User: A loop tryptophan beside a helix is the most distinctive residue of this site on the DUF2218 domain-containing protein from Chitinimonas taiwanensis. The binder is a nanobody, and both chains are numbered sequentially.

Target: MIECHTTVHTKRAAQFLFKLCKHFARKIPVDFDAQQGVAHFPFGIGRLYADDATLRLEAAAADPALLARVCQVLEDHLQLMRRAENAALDWQPRQP

Starting nanobody: EVQLVESGGGLVQAGGSLRLSCVASGIGASINYMAWYRQPPGNERDWVATIVGSILYYADSVKGRFTVSRDNAKNTLYLQMNSLEPEDTATYYCWDVSNGIWGQGTLVTVSS

The two are predicted to dock like this:
Amino acid sequence: MIECHTTVHTKRAAQFLFKLCKHFARKIPVDFDAQQGVAHFPFGIGRLYADDATLRLEAAAADPALLARVCQVLEDHLQLMRRAENAALDWQPRQP
Amino acid sequence: EVQLVESGGGLVQAGGSLRLSCVASGIGASINYMAWYRQPPGNERDWVATIVGSILYYADSVKGRFTVSRDNAKNTLYLQMNSLEPEDTATYYCWDVSNGIWGQGTLVTVSS
């Protein structure tokens, strides 16, 4: 498993987490509440964490191409909900 | 419709360098989540590099010799190949991760 993560600074973190998880849950297994969520994509895992000021997204997959797909799916859906208010996400590799 | 066009391949001597380009076009085209693959003559496609936003992953066989970069204004992904070896001979493809689209490929031949 390889992993990456990004943090979005927003006061709407819990709202975005809930909307994303509810949307994904229509098609894949998702376990979530107002503060955290886990989405089980066929190609990897997405994890969401919300506090008052941030939404943290984590992606995990078996290889870099699948990891790219998880990250791309998370970003595309979040940016639609943000209505293009921000630039692209800055994904960081997981440090050893 | 997303389309990918590779270019920049050719014949080069061992130890030489080439830069490949992959131009992405069409509605929804993006170069933030991409990969490079290569197919040696008579063999399967091998993974070369993957791009996850600003994160770059390389196959062990090309680390330190190949570098991925991009020009977002031109929607173009680059593969800089240095210290080329005959074993690098292949058709090189770019791959759009989200749409599952391959380019047509560009042939690189490295002579001894």
């Amino acid at each position: 498993m390889i992993e990456c993560h990004t943090t979005v600074h927003t006061k709407r973190a819990a709202q975005f987490l809930f909307k994303l998880c509810k949307h994904f849950a229509r098609k894949i297994p998702v376990d979530f509440d107002a503060q955290q969520g886990v989405a089980h994509f066929p190609f990897g895992i997405g994890r969401l964490y919300a506090d008052d000021a941030t939404l943290r997204l984590e992606a995990a997959a078996a290889d870099p191409a699948l990891l790219a797909r998880v990250c791309q799916v998370l970003e595309d859906h979040l940016q639609l909900m943000r209505r293009a208010e921000n630039a692209a996400l800055d994904w960081q590799p997981r440090q050893p | 419709e997303v389309q990918l066009v590779e270019s920049g391949g050719g014949l080069v001597q061992a130890g030489g360098s080439l830069r490949l380009s992959c131009v992405a076009s069409g509605i929804g085209a993006s170069i933030n989540y991409m990969a490079w693959y290569r197919q040696p003559p008579g063999n399967e496609r091998d993974w070369v590099a993957t791009i996850v936003g600003s994160i770059l992953y390389y196959a062990d066989s090309v680390k330190g010799r190949f570098t991925v970069s991009r020009d977002n204004a031109k929607n173009t992904l680059y593969l800089q190949m240095n210290s080329l070896e005959p074993e690098d001979t292949a058709t090189y493809y770019c791959w759009d991760v989200s749409n599952g689209i391959w380019g047509q490929g560009t042939l690189v031949t490295v002579s001894s």

How do they meet?

Reply: The nanobody lies along the target's helix from Pro64 to Glu75 and reaches the loop around Trp91. Every structure and binding outcome here is computed rather than measured.

User: Does a candidate with threonine in place of Tyr33 and isoleucine in place of Val52 outperform the starting nanobody?

Reply: No, it is predicted to underperform. Tyr33, in CDR1, lies against the target's Ala68, Cys71 and Gln72 and hydrogen-bonds to Glu75 and Trp91. Val52, in CDR2, touches Ala68 and Cys71. The candidate cannot be placed reliably. Threonine may be too short to replace the ring, but the two mutations are not separated here.

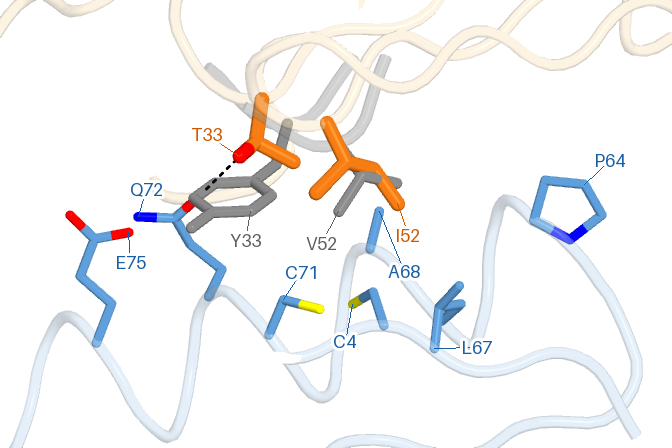
Thr33 and Ile52 near target Ala68, Cys71 and Glu75, with old side chains gray, new ones orange and target residues blue. Throughout, dashed lines are the polar contacts of just the one model drawn; some don't hold up in repeat predictions, and the text doesn't count them.

User: Would leucine in place of Ile55 and phenylalanine in place of Tyr57 leave binding unaffected?

Reply: Yes, it is predicted to be essentially unaffected, though the pose is uncertain. In CDR2, Ile55 contacts the target's Cys4, Trp91, Gln92 and Pro93, while Tyr57 covers Ile2, Pro64 and Leu67. Both mutations are conservative, and neither is kept.

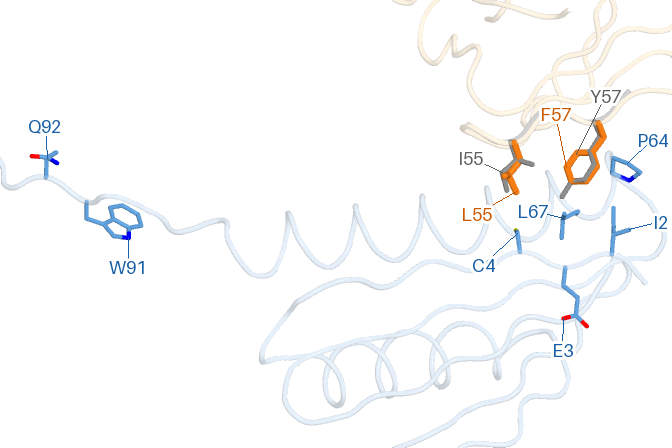
Leu55 and Phe57 near target Pro64, Leu67 and Trp91.

User: With tryptophan in place of Tyr33 and isoleucine in place of Val52, does the nanobody bind more tightly?

Reply: Yes, in the prediction it does. Trp33 rests on the target's Gln72 and Glu75 without tyrosine's hydrogen bonds, and Ile52 adds Leu67 to valine's contacts, while Ile55 loses Cys4. Larger nonpolar side chains may cover the helix better. The pair is carried forward as the best design so far.

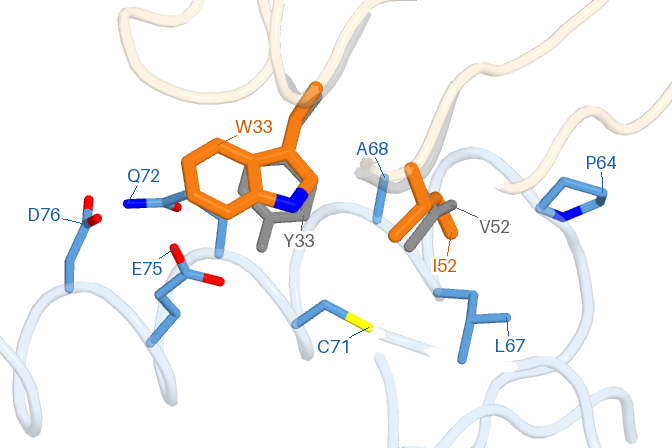
Trp33 and Ile52 near target Leu67, Gln72 and Glu75.

User: Is this binder improved by phenylalanine in place of Ile55?

Reply: It appears not; predicted binding worsens sharply. Ile55 fits against the target's Trp91, Gln92 and Pro93. No dependable pose emerges with phenylalanine, whose ring may be too bulky there.

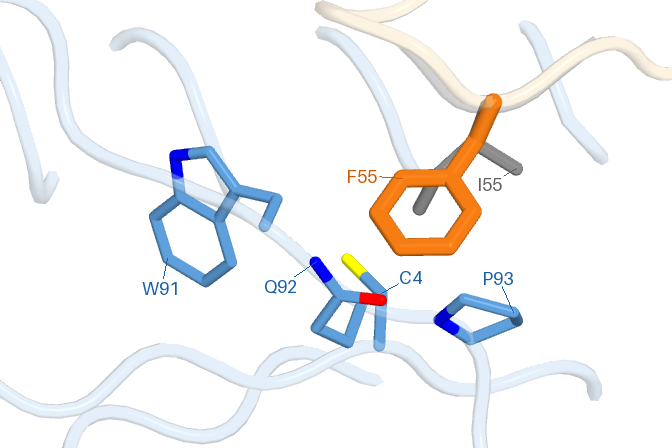
Phe55, laid onto the earlier pose, near target Trp91 and Pro93.

User: Is the candidate with methionine in place of Val97 worse at binding?

Reply: Yes, it is predicted to be far worse. Val97, in CDR3, sits against the target's Ala68 and Arg69. The new pose is unresolved, but a long, flexible chain plausibly fits this spot poorly.

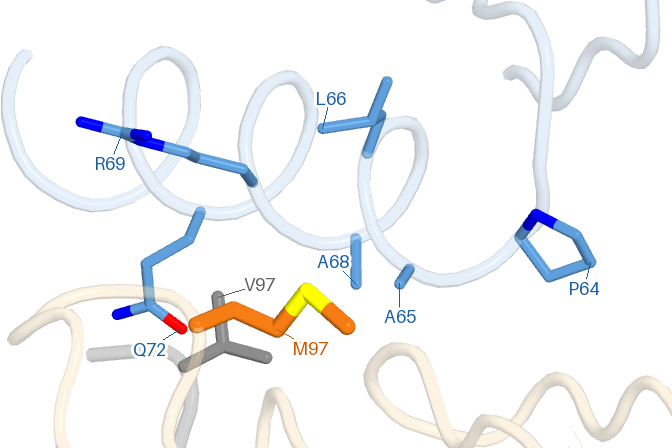
Met97 near target Ala68 and Arg69.

User: How does glutamine in place of Thr50 rank against the best design so far?

Reply: Far below it in predicted binding. Thr50, in CDR2, touches the target's Pro64. Glutamine yields no trustworthy placement and may be too long and polar beside the proline ring.

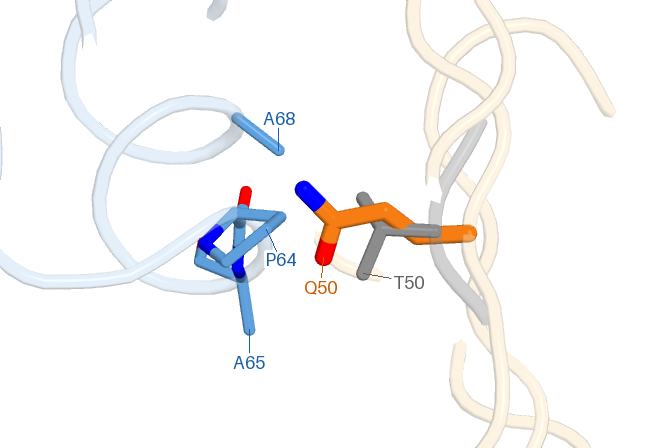
Gln50, laid onto the earlier pose, near target Pro64.

User: Does leucine in place of Ile52 outperform the best design so far?

Reply: No, it is expected to underperform, and its pose is doubtful. Ile52 meets the target's Leu67, Ala68 and Cys71. Leucine is the same size but branches farther from the backbone, so shape probably matters.

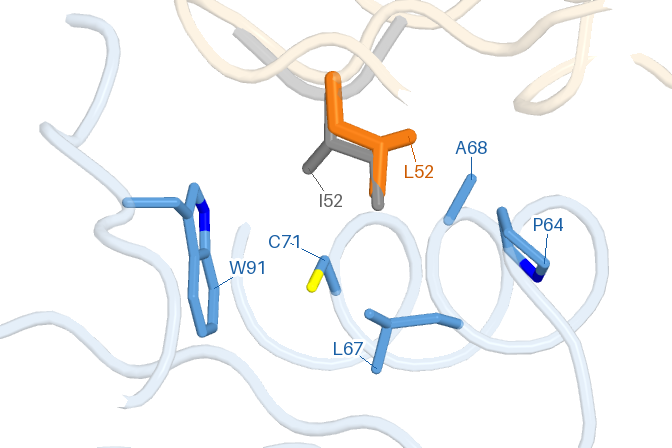
Leu52, laid onto the earlier pose, near target Leu67, Ala68 and Cys71.

User: Would glutamine in place of Ile55 leave binding unaffected?

Reply: No, predicted binding drops steeply, with no reliable pose. A polar amide is probably a poor substitute for isoleucine's hydrocarbon against the target's Trp91 and Pro93.

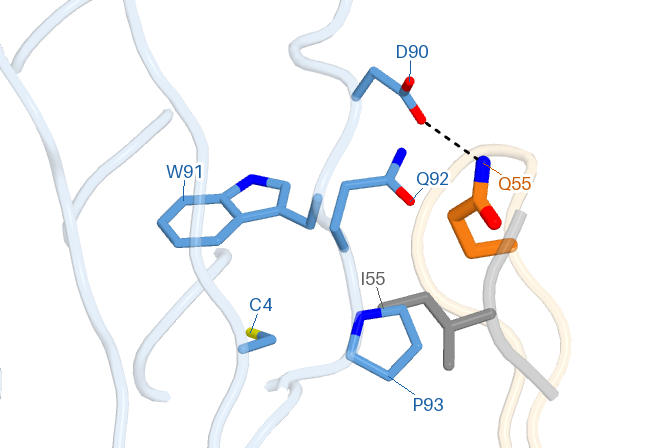
Gln55 near target Trp91, Gln92 and Pro93.

User: Does arginine in place of Trp95 give tighter binding?

Reply: No, modelled binding is much weaker, and the placement is uncertain. Trp95, in CDR3, only grazes the target's Ala65, which hardly explains the loss. Its ring may support the nanobody's own structure.

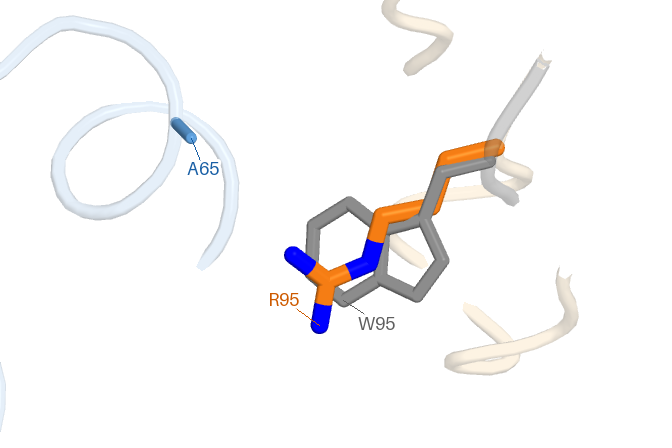
Arg95, laid onto the earlier pose, near target Ala65.

User: Is the binder improved by glutamine in place of Gly100?

Reply: It appears so in the prediction, and the mutation is kept. Gly100, in CDR3, has no lasting contact, whereas glutamine brushes the target's Arg69. So light a touch leaves the gain largely unexplained.

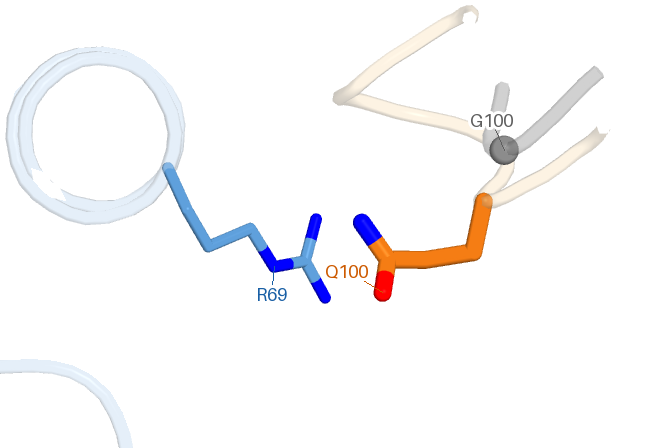
Gln100 near target Arg69.

User: Is leucine in place of Ile55, on its own, worse than the best design so far?

Reply: No, it is predicted to be equivalent. Leucine keeps the contacts with the target's Trp91, Gln92 and Pro93, though the nanobody's Tyr57 loses Leu67. This patch seems to accept either medium-sized aliphatic chain. Isoleucine stays.

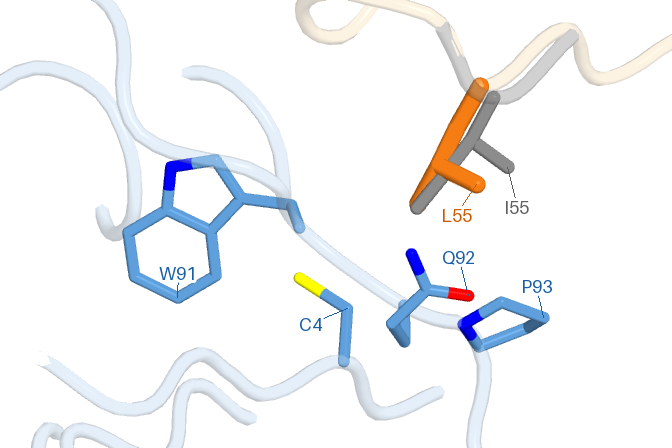
Leu55 near target Trp91, Gln92 and Pro93.

User: Where does arginine in place of Gly53 rank?

Reply: Far above the best design so far in predicted binding, so it is carried forward. Glycine at this CDR2 position makes no consistent contact. Arginine forms a salt bridge with the target's Glu75 and leans on Ala88, so its reach and positive charge probably both help.

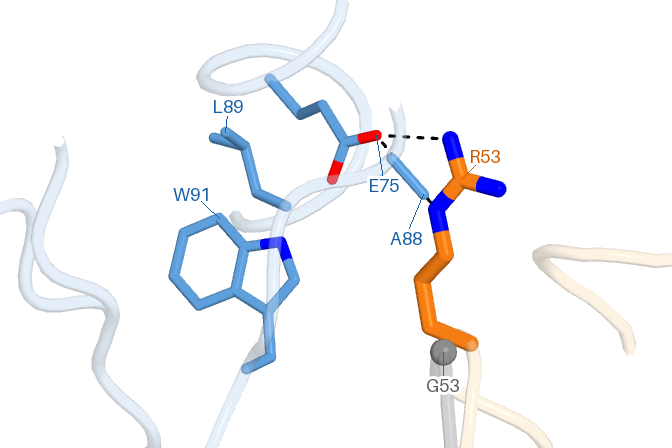
Arg53 near target Glu75 and Ala88.

User: Does phenylalanine in place of Ser54 outperform that design?

Reply: No, it is predicted to underperform. Ser54, in CDR2, now only skims the target's Trp91, and phenylalanine contacts Ala88 instead. The ring may crowd the loop, although the contacts do not settle this.

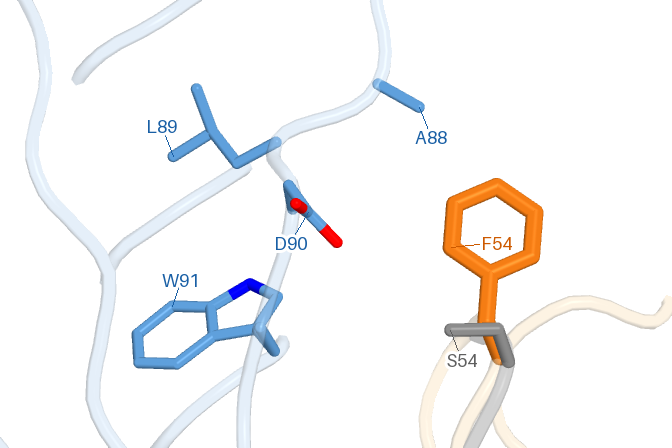
Phe54 near target Ala88 and Trp91.

User: Would lysine in place of Ser98 leave binding unaffected?

Reply: No, predicted binding rises, and lysine is kept. Ser98, in CDR3, touches the target's Gln72 and has a backbone hydrogen bond with Arg69. Lysine loses that bond but keeps Gln72 and forms a salt bridge with Asp76, the likely source of the gain.

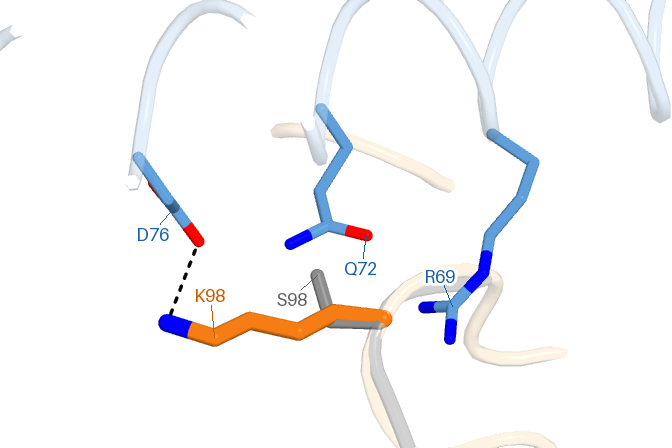
Lys98 near target Arg69, Gln72 and Asp76.

User: Does arginine in place of Lys98 bind more tightly?

Reply: No, computed binding is essentially unchanged. Arginine likewise touches the target's Gln72 and pairs with Asp76, suggesting that either long, positive side chain serves. Lysine stays.

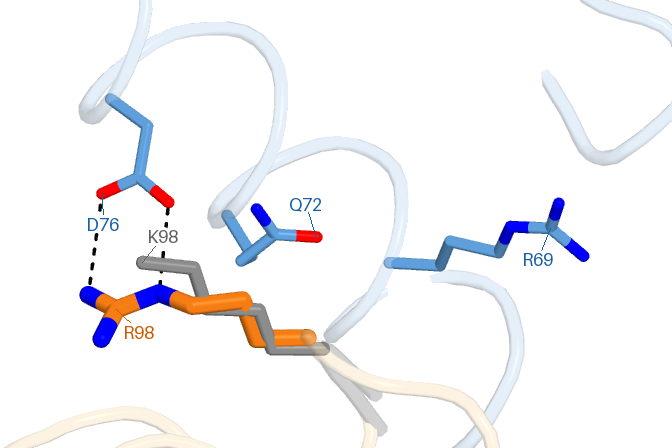
Arg98 near target Gln72 and Asp76.

User: Is the binder improved by tyrosine in place of Trp33?

Reply: It appears not; predicted binding is far worse. Both rings contact the target's Cys71, Gln72 and Glu75. Tyrosine even restores hydrogen bonds to Glu75 and Trp91, and the nanobody's Lys98 sits more snugly on Asp76. These contacts do not explain the loss, but tryptophan's broader surface may matter more than those bonds.

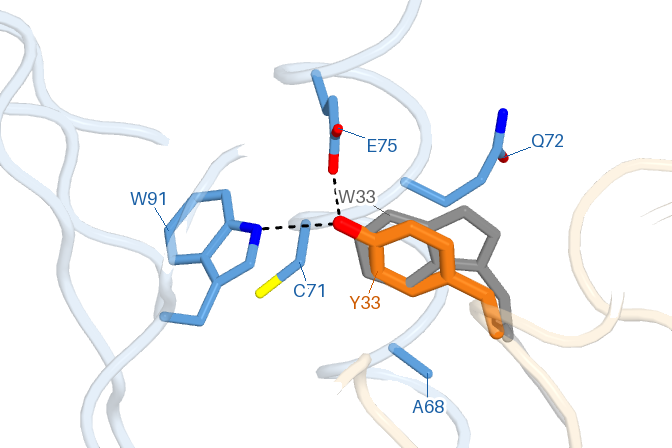
Tyr33 near target Gln72, Glu75 and Trp91.

User: Which design is best overall, and what does this target want?

Reply: The best carries Trp33, Ile52, Arg53, Lys98 and Gln100. It is predicted to bind far better than the start, with a confidently modelled interface.

Final nanobody: EVQLVESGGGLVQAGGSLRLSCVASGIGASINWMAWYRQPPGNERDWVATIIRSILYYADSVKGRFTVSRDNAKNTLYLQMNSLEPEDTATYYCWDVKNQIWGQGTLVTVSS

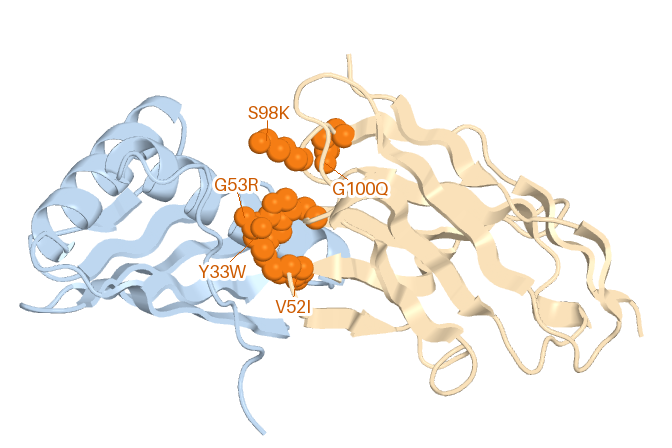
The final complex, with the target pale blue, the nanobody pale orange and side chains that differ from the start as orange spheres.

The predictions favor close-fitting cover of the target's helix: tryptophan at nanobody position 33 over Cys71, Gln72 and Glu75, isoleucine at 52 over Leu67, Ala68 and Cys71, and compact valine at 97 against Ala68 and Arg69. The nanobody's Trp47, Thr50 and Tyr57 surround the target's Pro64, while isoleucine or leucine at 55 suits the Trp91 loop.

They also favor positive charges facing the helix's acidic residues: arginine at 53 for Glu75, and lysine or arginine at 98 for Asp76. Gln100 and Trp95 are preferred despite little direct contact. The changes to avoid, on these predictions, are longer chains such as glutamine at 50 or methionine at 97, leucine at 52, phenylalanine at 54 or 55, glutamine at 55, arginine at 95, and a smaller ring at 33.